Designing an antibody Fv against a UPF0033 domain protein

The surface this antibody covers is mostly helical, with hydrophobic patches beside histidines and a run of charged side chains. It belongs to a UPF0033 domain-containing protein from Gammaproteobacteria. All structures and binding effects here are inferred by computation, not observed.

Target sequence: MIEIDAKGLKCPEPIMLLHQSIHEANEGDVIKLIATDPTAIKDVEKFCDFLNHTLLSFEDKEGVISFEVQKGV

Starting heavy and light variable domains: VH: QVQLQQSGAEVKKPGESLKISCEASGYTSTNFWIGWVRQMPGKGLEWMGIIFLDNSDTRYSPPFQGQVTITADRSITTAYLEWSSLKASDTAMYYCARFNLYEKFDDFSPWGQGTLVTVSS VL: DIQMTQSPDSLAVSLGERATINCESSQTLFASISKENFLAWYQQKPGQPPKLLISWASERLSGVPDRFSGSGSGTSFTLTISSLQAEDVAVYYCQQSKKGQITFGQGTRLEIK

Structure prediction before any mutation:
């Protein structure tokens, strides 16, 4: 599982890193994104919804936000 | 701010081919989509499709799938909308608009100035 | 397919009065994680391309006057112009962007009474 450490990065950097990693991934691959910018929540949800990727998990622990995204078709 | 510049108005006959362009400038990356929107005379807005400039990933609205071709040239940051055989019902204003995935999904902003396509015998 | 229906089709409002435009979607536009709605509002003045006013149902873009506000959630949304000005004469469109599809409402034409 590829992991992206985007802690401390501000919009749009976390979602841009996810987009690049998903672009390079194979269908079905899982990417983990770790961020602290709260705008990442809605960016990741919209990204998955619009581009047909699956948000497998979402967790916010005291401002450290983890996403697991599976590349779809 | 980013600007989108479209090619000029076209007057065509049914059956002719056509390719119109949308050139993007004033940005720092190609990590965004260009969308095409049709507006028939006196009618509303219809999304036709979008293309991601960086890799040419293309998504069509179902009614336009197979009716038009959307392409891009990343090296000059330009998107294209192409018909292989125009119909009179293709007479419309065609807009391109930027759609990006960073920040809050700013939806379509900015828009090009439009390309008027007139198809008549 | 998500269908978008605006009401009314046209409306005339006196200068300085409140204008209200409604938009209904055939399916929910609410996103359960972010609690946001995938809905935008556009203004199209005569002879001009559309201009984005509001994203996420209620978030005005920079440079949009604060007399424009968006509200609603799920399947029902409202654009409000709190005090109509002459330059607000336009056609207004709502737009959804759920599930990889983009759909505009049919438009609402706003005029000065």
């Amino acid at each position: 599982m590829i992991e992206i450490d985007a802690k401390g990065l501000k919009c749009p950097e976390p979602i841009m890193l996810l987009h690049q990693s998903i672009h390079e991934a194979n269908e079905g691959d899982v990417i983990k994104l770790i961020a602290t910018d709260p705008t990442a929540i809605k960016d990741v949800e919209k990204f998955c919804d619009f581009l047909n990727h699956t948000l497998l998990s979402f967790e916010d622990k005291e401002g450290v936000i983890s996403f697991e995204v599976q590349k779809g078709v | 701010q980013v600007q989108l510049q479209q090619s000029g108005a076209e007057v065509k006959k049914p059956g002719e081919s056509l390719k119109i362009s949308c050139e993007a400038s004033g940005y720092t990356s190609t990590n965004f989509w260009i969308g095409w929107v049709r507006q028939m005379p006196g009618k509303g807005l219809e999304w036709m499709g979008i293309i991601f400039l960086d890799n040419s990933d293309t998504r069509y609205s179902p009614p336009f799938q197979g009716q038009v071709t959307i392409t891009a040239d990343r090296s000059i940051t330009t998107a294209y909308l192409e018909w292989s055989s125009l119909k009179a019902s293709d007479t419309a204003m065609y807009y391109c608009a930027r759609f990006n995935l960073y920040e809050k999904f700013d939806d379509f902003s900015p828009w090009g100035q439009g390309t008027l396509v007139t198809v008549s015998s | 397919d998500i269908q978008m229906t605006q009401s009314p089709d046209s409306l005339a409002v006196s200068l300085g009065e409140r204008a209200t435009i409604n938009c209904e979607s055939s399916q929910t536009l609410f996103a359960s994680i972010s609690k946001e709605n995938f809905l935008a509002w556009y203004q199209q003045k005569p002879g001009q391309p559309p201009k984005l006013l509001i994203s996420w149902a209620s978030e005005r873009l920079s440079g949009v006057p604060d007399r424009f506000s968006g509200s609603g959630s799920g399947t029902s949304f409202t654009l409000t112009i709190s005090s109509l000005q002459a330059e607000d004469v336009a056609v207004y469109y709502c737009q959804q962007s759920k599930k990889g599809q983009i759909t505009f409402g049919q438009g609402t034409r706003l005029e000065i009474k």

Numbering runs sequentially along each chain. Binder residues are marked heavy or light, and unmarked residues are the target's. At the start, the heavy chain meets C11, I15, M16, H19, H23, F50 and L51, while the light chain centres on K42, E45, K46 and D49. This design is the current lead until a trial improves on it.

Problem. Trial 1 makes heavy W33→L in CDR-H1 and heavy F99→L in CDR-H3. What happens when two aromatics become leucines?

Solution. Computed binding hardly moves, and the current lead stays. Heavy L33 gives up tryptophan's contact with L51 and only grazes F50, but heavy L99 still rests against F50. A new hydrogen bond from heavy R59 to the F50 backbone may compensate.

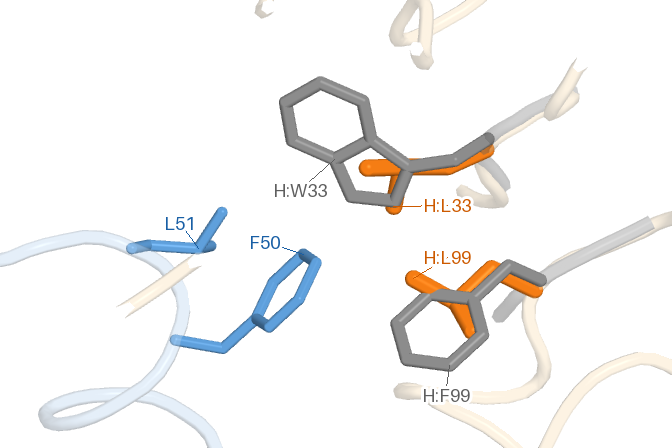
Heavy W33→L and F99→L beside F50 and L51, with old side chains gray, new ones orange and target residues blue. The close-ups each come from a single predicted structure, whose polar contacts are dashed; the discussion ignores those that don't recur across predictions.

Problem. What follows in trial 2 from heavy Y102→N in CDR-H3 and light G100→L in CDR-L3?

Solution. The pair is expected to hurt and is dropped. Heavy residue 102 shifts from I15 and M16 to P12 and I15. Light L100 gains packing and a backbone hydrogen bond with F50, but light F38 and light K99 lose D49. Either substitution could be responsible.

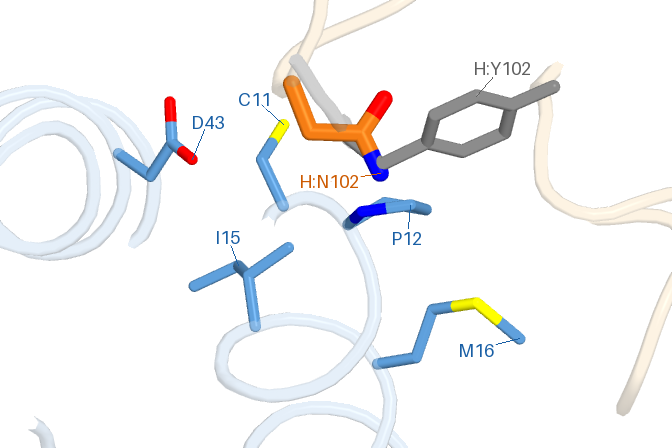
Heavy Y102→N near P12, I15 and M16.

Problem. Trial 3 brings heavy N31→T in CDR-H1 and heavy R59→K in CDR-H2. How does it fare?

Solution. The predicted effect is neutral, so neither is kept. Heavy T31 settles against M16, which asparagine only brushes, while heavy K59 retains the positive charge and trades L51 for F50.

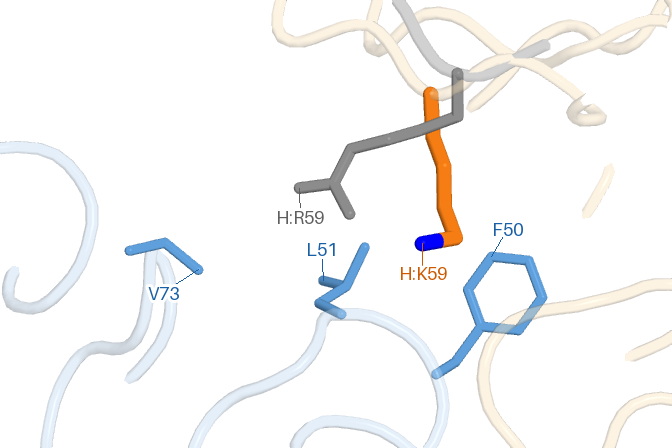
Heavy R59→K near F50 and L51.

Problem. What do heavy F99→Y and, in CDR-L3, light K98→L do in trial 4?

Solution. Computed binding goes down, and the current lead stands. Heavy Y99 leaves F50 to hydrogen-bond with K46, and heavy L101 loses L51. Light residue 98 remains marginal at D49. New hydrogen bonds, including some from CDR-H2, apparently fail to repay the lost hydrophobic packing.

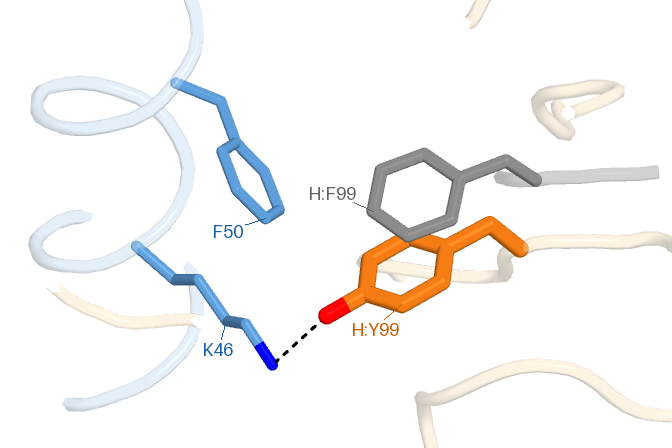
Heavy F99→Y with K46 and F50.

Problem. Trial 5 combines heavy N31→Y with heavy E103→S in CDR-H3. Which way does the prediction move?

Solution. Computed binding goes up, making this the current lead. The larger heavy Y31 lies against M16 and Q20. Heavy S103 exchanges glutamate's C11 contact for packing on K42 and hydrogen bonds to D43 through both backbone and side chain. Heavy D106 also gains a salt bridge to K46. A hydroxyl plausibly suits acidic D43 better than another carboxylate, though both substitutions may contribute.

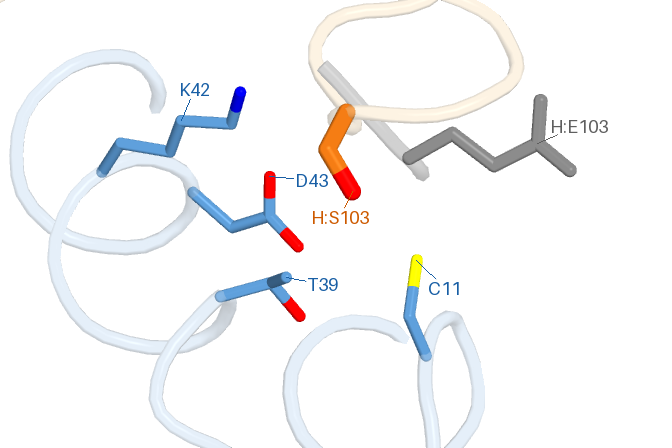
Heavy E103→S among C11, K42 and D43.

Problem. What comes of heavy Y31→V with light G100→M in trial 6?

Solution. This is expected to be a much weaker binder and is discarded. Heavy V31 keeps M16 but loses Q20, and heavy S103 loses its bonds to D43. Light M100, like leucine before it, engages F50 while light F38 loses D49, hinting that bulk here disturbs its neighbours.

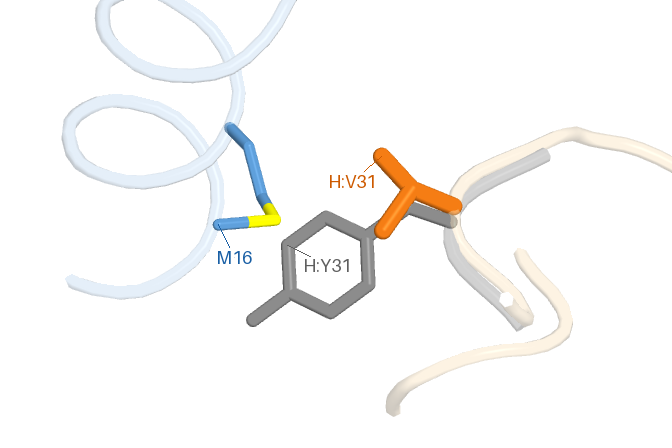
Heavy Y31→V beside M16, with the old binder overlaid on the new pose.

Problem. Trial 7 introduces heavy N55→S in CDR-H2 and heavy S103→P. What is the effect?

Solution. The predicted effect is negative, and both are dropped. Proline has neither a hydroxyl nor a backbone NH to offer D43, and those hydrogen bonds vanish, as does the bridge from heavy D106 to K46. Heavy S55 touches H23 but lacks asparagine's hydrogen bond to it.

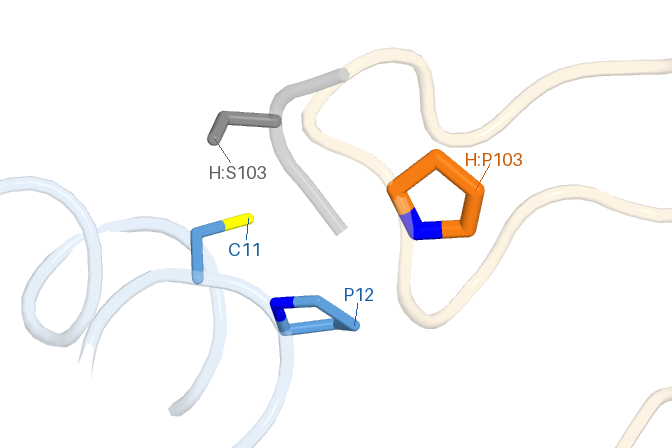
Heavy S103→P near C11 and P12, with the old binder overlaid on the new pose.

Problem. How does trial 8 turn out, with heavy D54→W in CDR-H2 and heavy D106→E in CDR-H3?

Solution. These substitutions are expected to hurt, so the current lead stays. Heavy D54's hydrogen bond to H23 and heavy D106's bridge to K46 both go, and neither replacement finds a lasting partner. Preserving a charge need not preserve its contact.

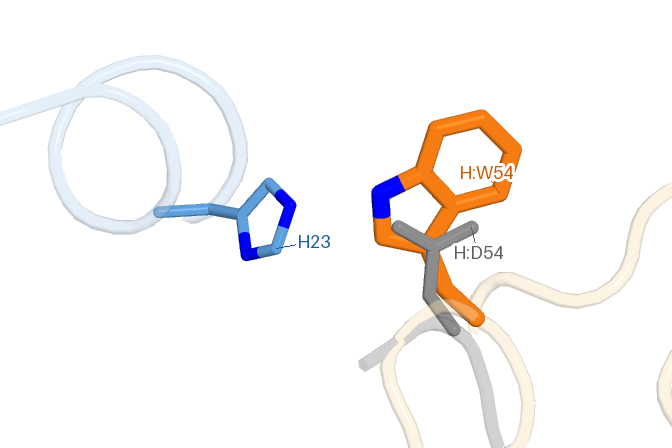
Heavy D54→W with H23.

Problem. Trial 9 pairs heavy D106→S with light F38→Y in CDR-L1. What happens?

Solution. The pair is expected to help, and both carry forward. Light Y38 retains the ring's packing on K46 and D49 and adds a hydrogen bond to the K46 backbone, while heavy L101 gains F47. These gains seem to outweigh the salt bridge that heavy S106 cannot make.

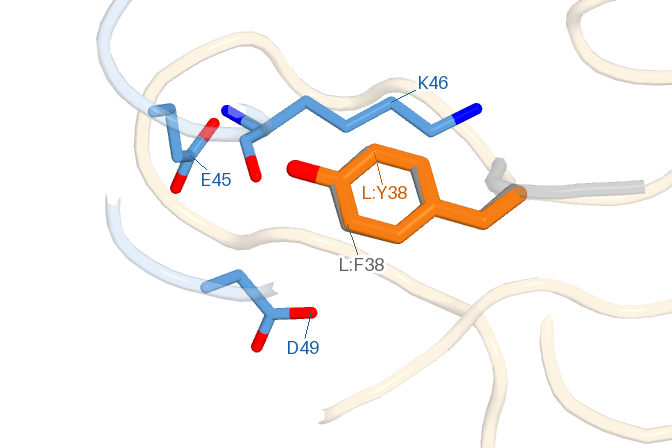
Light F38→Y beside E45, K46 and D49.

Problem. What about trial 10, with heavy S103→F and, in CDR-L3, light I102→L?

Solution. Computed binding falls sharply, and neither is kept. Heavy F103 holds the backbone bond to D43 but has no hydroxyl for the side-chain bond. Light L102 still meets F50, yet light Y38 switches its bond from K46 to D49, light E59 loses K42 and light K99 loses D49. The cost may be spread across both chains.

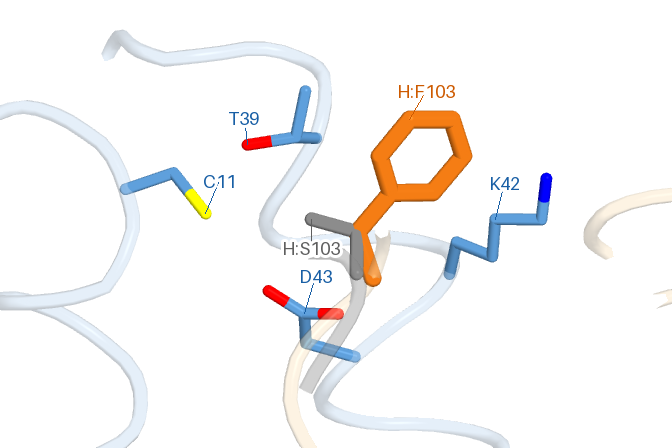
Heavy S103→F near K42 and D43.

Problem. Trial 11 makes heavy D54→G and, in CDR-L2, light E59→D. What does shortening both do?

Solution. Computed binding is about level, and the current lead remains. Heavy D54 has no stable contact to lose in this lead, and glycine merely skims H23. Light D59 preserves the salt bridge with K42, so either acid appears to serve.

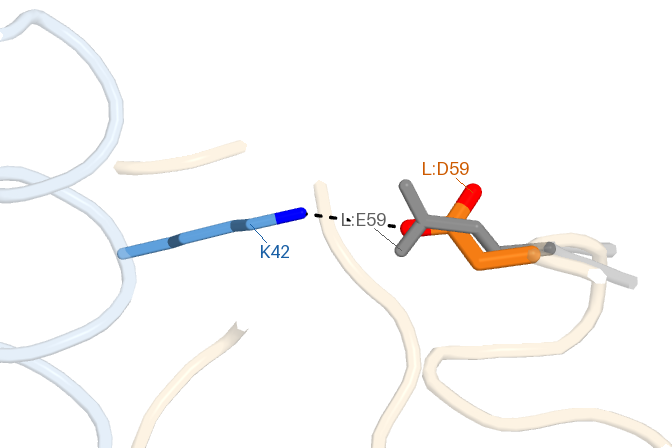
Light E59→D with K42.

Problem. Where do heavy Y102→D and heavy D107→L, both in CDR-H3, take trial 12?

Solution. The predicted effect is strongly negative, and the pair is discarded. In the current lead, heavy Y102 covers P12, I15 and M16 and hydrogen-bonds to H19, whereas aspartate reaches only C11 and P12. Heavy L107 forfeits aspartate's salt bridge to K46. The two losses cannot be weighed separately.

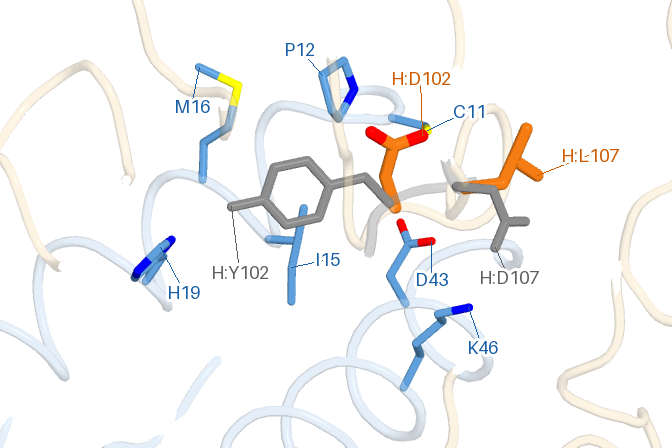
Heavy Y102→D and D107→L with P12, I15, M16, H19 and K46.

Problem. Trial 13 puts heavy Y102→K and heavy F105→Y into the same loop. What results?

Solution. A far weaker binder is expected, so the current lead holds. Heavy K102 keeps only P12 among tyrosine's partners, heavy Y105 loses phenylalanine's contact with P12, and heavy L101 comes off F47. Thinner hydrophobic coverage is a plausible cause.

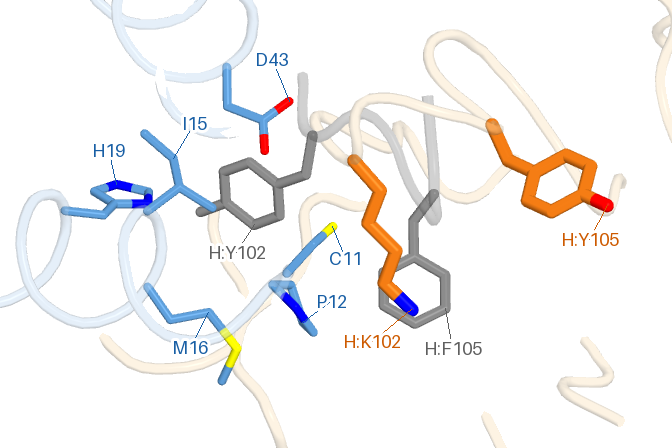
Heavy Y102→K and F105→Y with P12, I15, M16 and H19.

Problem. What do heavy N55→Q and heavy Y102→S do in trial 14?

Solution. This is expected to be a stronger binder and becomes the current lead. Heavy S102 scarcely meets the target, but heavy Y31 leaves Q20 and takes over packing on I15 and the hydrogen bond to H19. Heavy Q55 maintains both kinds of contact with H23, and light K98 gains D49. Perhaps the patch needs a tyrosine that either loop can supply, although the contacts do not explain why only this pair brings the handover.

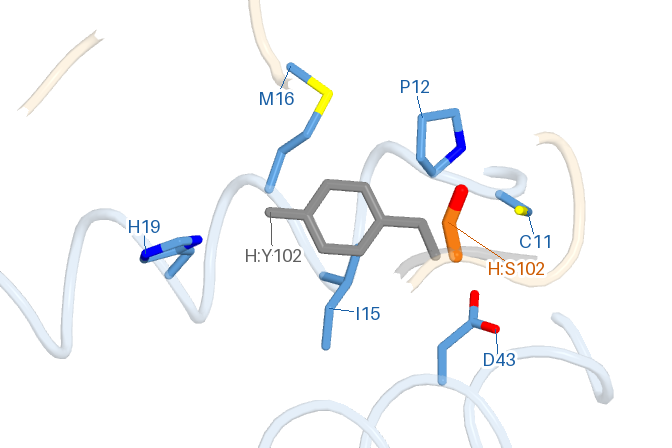
Heavy Y102→S near P12, I15, M16 and H19.

Problem. Trial 15 joins heavy Q55→N to light I33→V in CDR-L1. How does it compare?

Solution. Computed binding drops, and neither carries forward. Heavy N55 touches H23 without glutamine's hydrogen bond, although asparagine makes that bond in earlier leads. Light V33 retains E45 and F58 but loses L55, suggesting that isoleucine's extra carbon is useful.

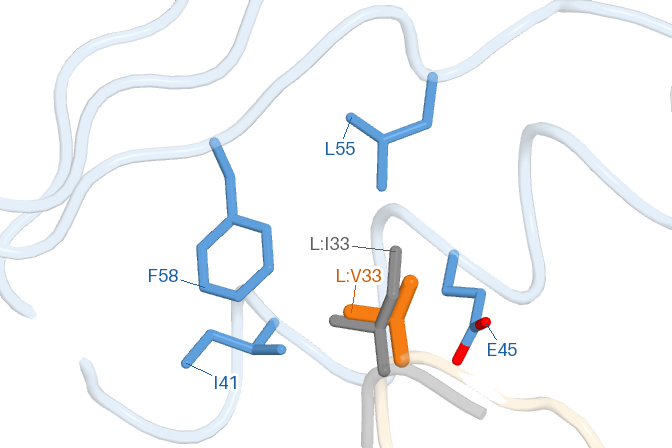
Light I33→V among E45, L55 and F58.

Problem. What is the outcome of heavy Y31→F with heavy R59→S in trial 16?

Solution. The pair is expected to hurt and is set aside. Heavy F31 still covers I15, M16 and H19 but lacks the hydroxyl that bonds to H19. The short heavy S59 loses arginine's packing on L51 and its bond to the F50 backbone. Heavy S103 also loses its side-chain bond to D43, so several causes are possible.

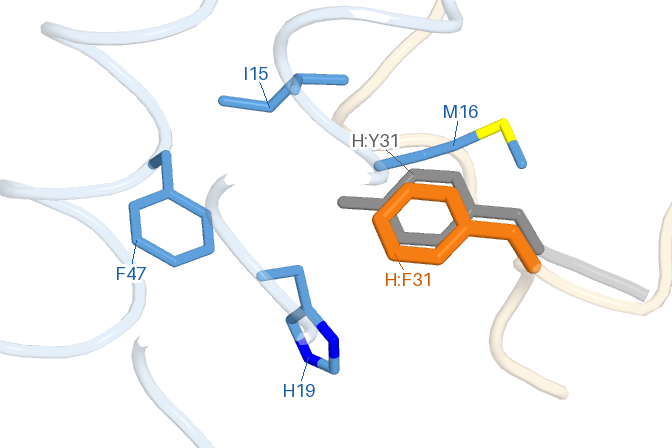
Heavy Y31→F beside I15, M16 and H19.

Problem. Trial 17 makes heavy Y31→N and light I102→M. What changes?

Solution. The predicted effect is negative, leaving the current lead in place. Heavy N31 holds only M16, giving up I15 and H19. Light M102 meets F50 as isoleucine does, while light K98 loses D49. The missing tyrosine is the likelier cause, but it is not tested alone.

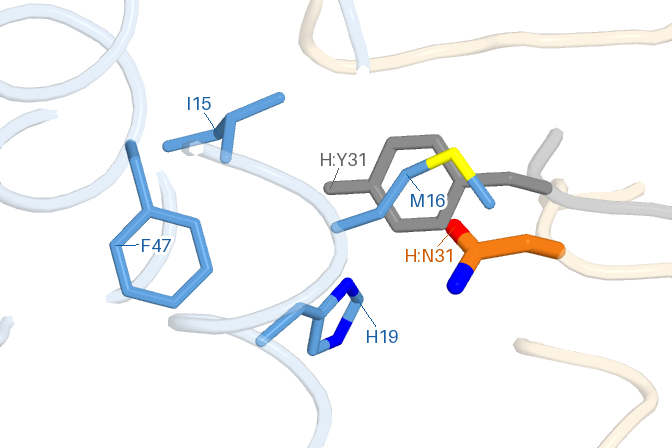
Heavy Y31→N beside I15, M16 and H19.

The best design overall comes from trial 14 and carries heavy N31→Y, N55→Q, Y102→S, E103→S and D106→S, plus light F38→Y. It is expected to be a much stronger binder than the start, and its interface is predicted with confidence.

Final sequences: VH: QVQLQQSGAEVKKPGESLKISCEASGYTSTYFWIGWVRQMPGKGLEWMGIIFLDQSDTRYSPPFQGQVTITADRSITTAYLEWSSLKASDTAMYYCARFNLSSKFSDFSPWGQGTLVTVSS VL: DIQMTQSPDSLAVSLGERATINCESSQTLFASISKENYLAWYQQKPGQPPKLLISWASERLSGVPDRFSGSGSGTSFTLTISSLQAEDVAVYYCQQSKKGQITFGQGTRLEIK

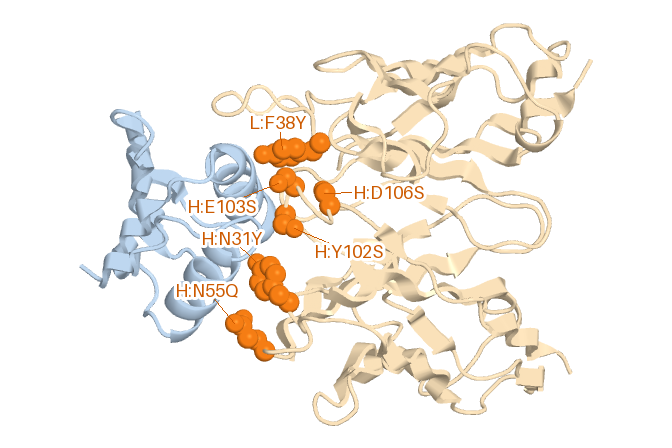
The final complex, with the target pale blue, the binder pale orange and side chains that differ from the start as orange spheres.

What does this target want from a binder? Since every trial pairs substitutions, preferences at single positions remain inferences. Over I15, M16 and H19, the predictions favor a ring with a hydroxyl, supplied by heavy Y31 with a small serine at heavy 102. They favor an amide at heavy 55 for H23 and a small hydrogen-bond donor, heavy S103, for D43. Around F47, F50 and L51 they favor hydrophobic cover from heavy F99, heavy L101 and light I102, with heavy R59 reaching the F50 backbone.

Along the charged stretch, the predictions favor light Y38 against K46 and D49, an acid at light 59 for K42, and light I33 spanning E45, L55 and F58. They argue against proline or a bulky ring at heavy 103, large side chains at light 100, and removing tyrosine from the I15 patch unless another takes its place.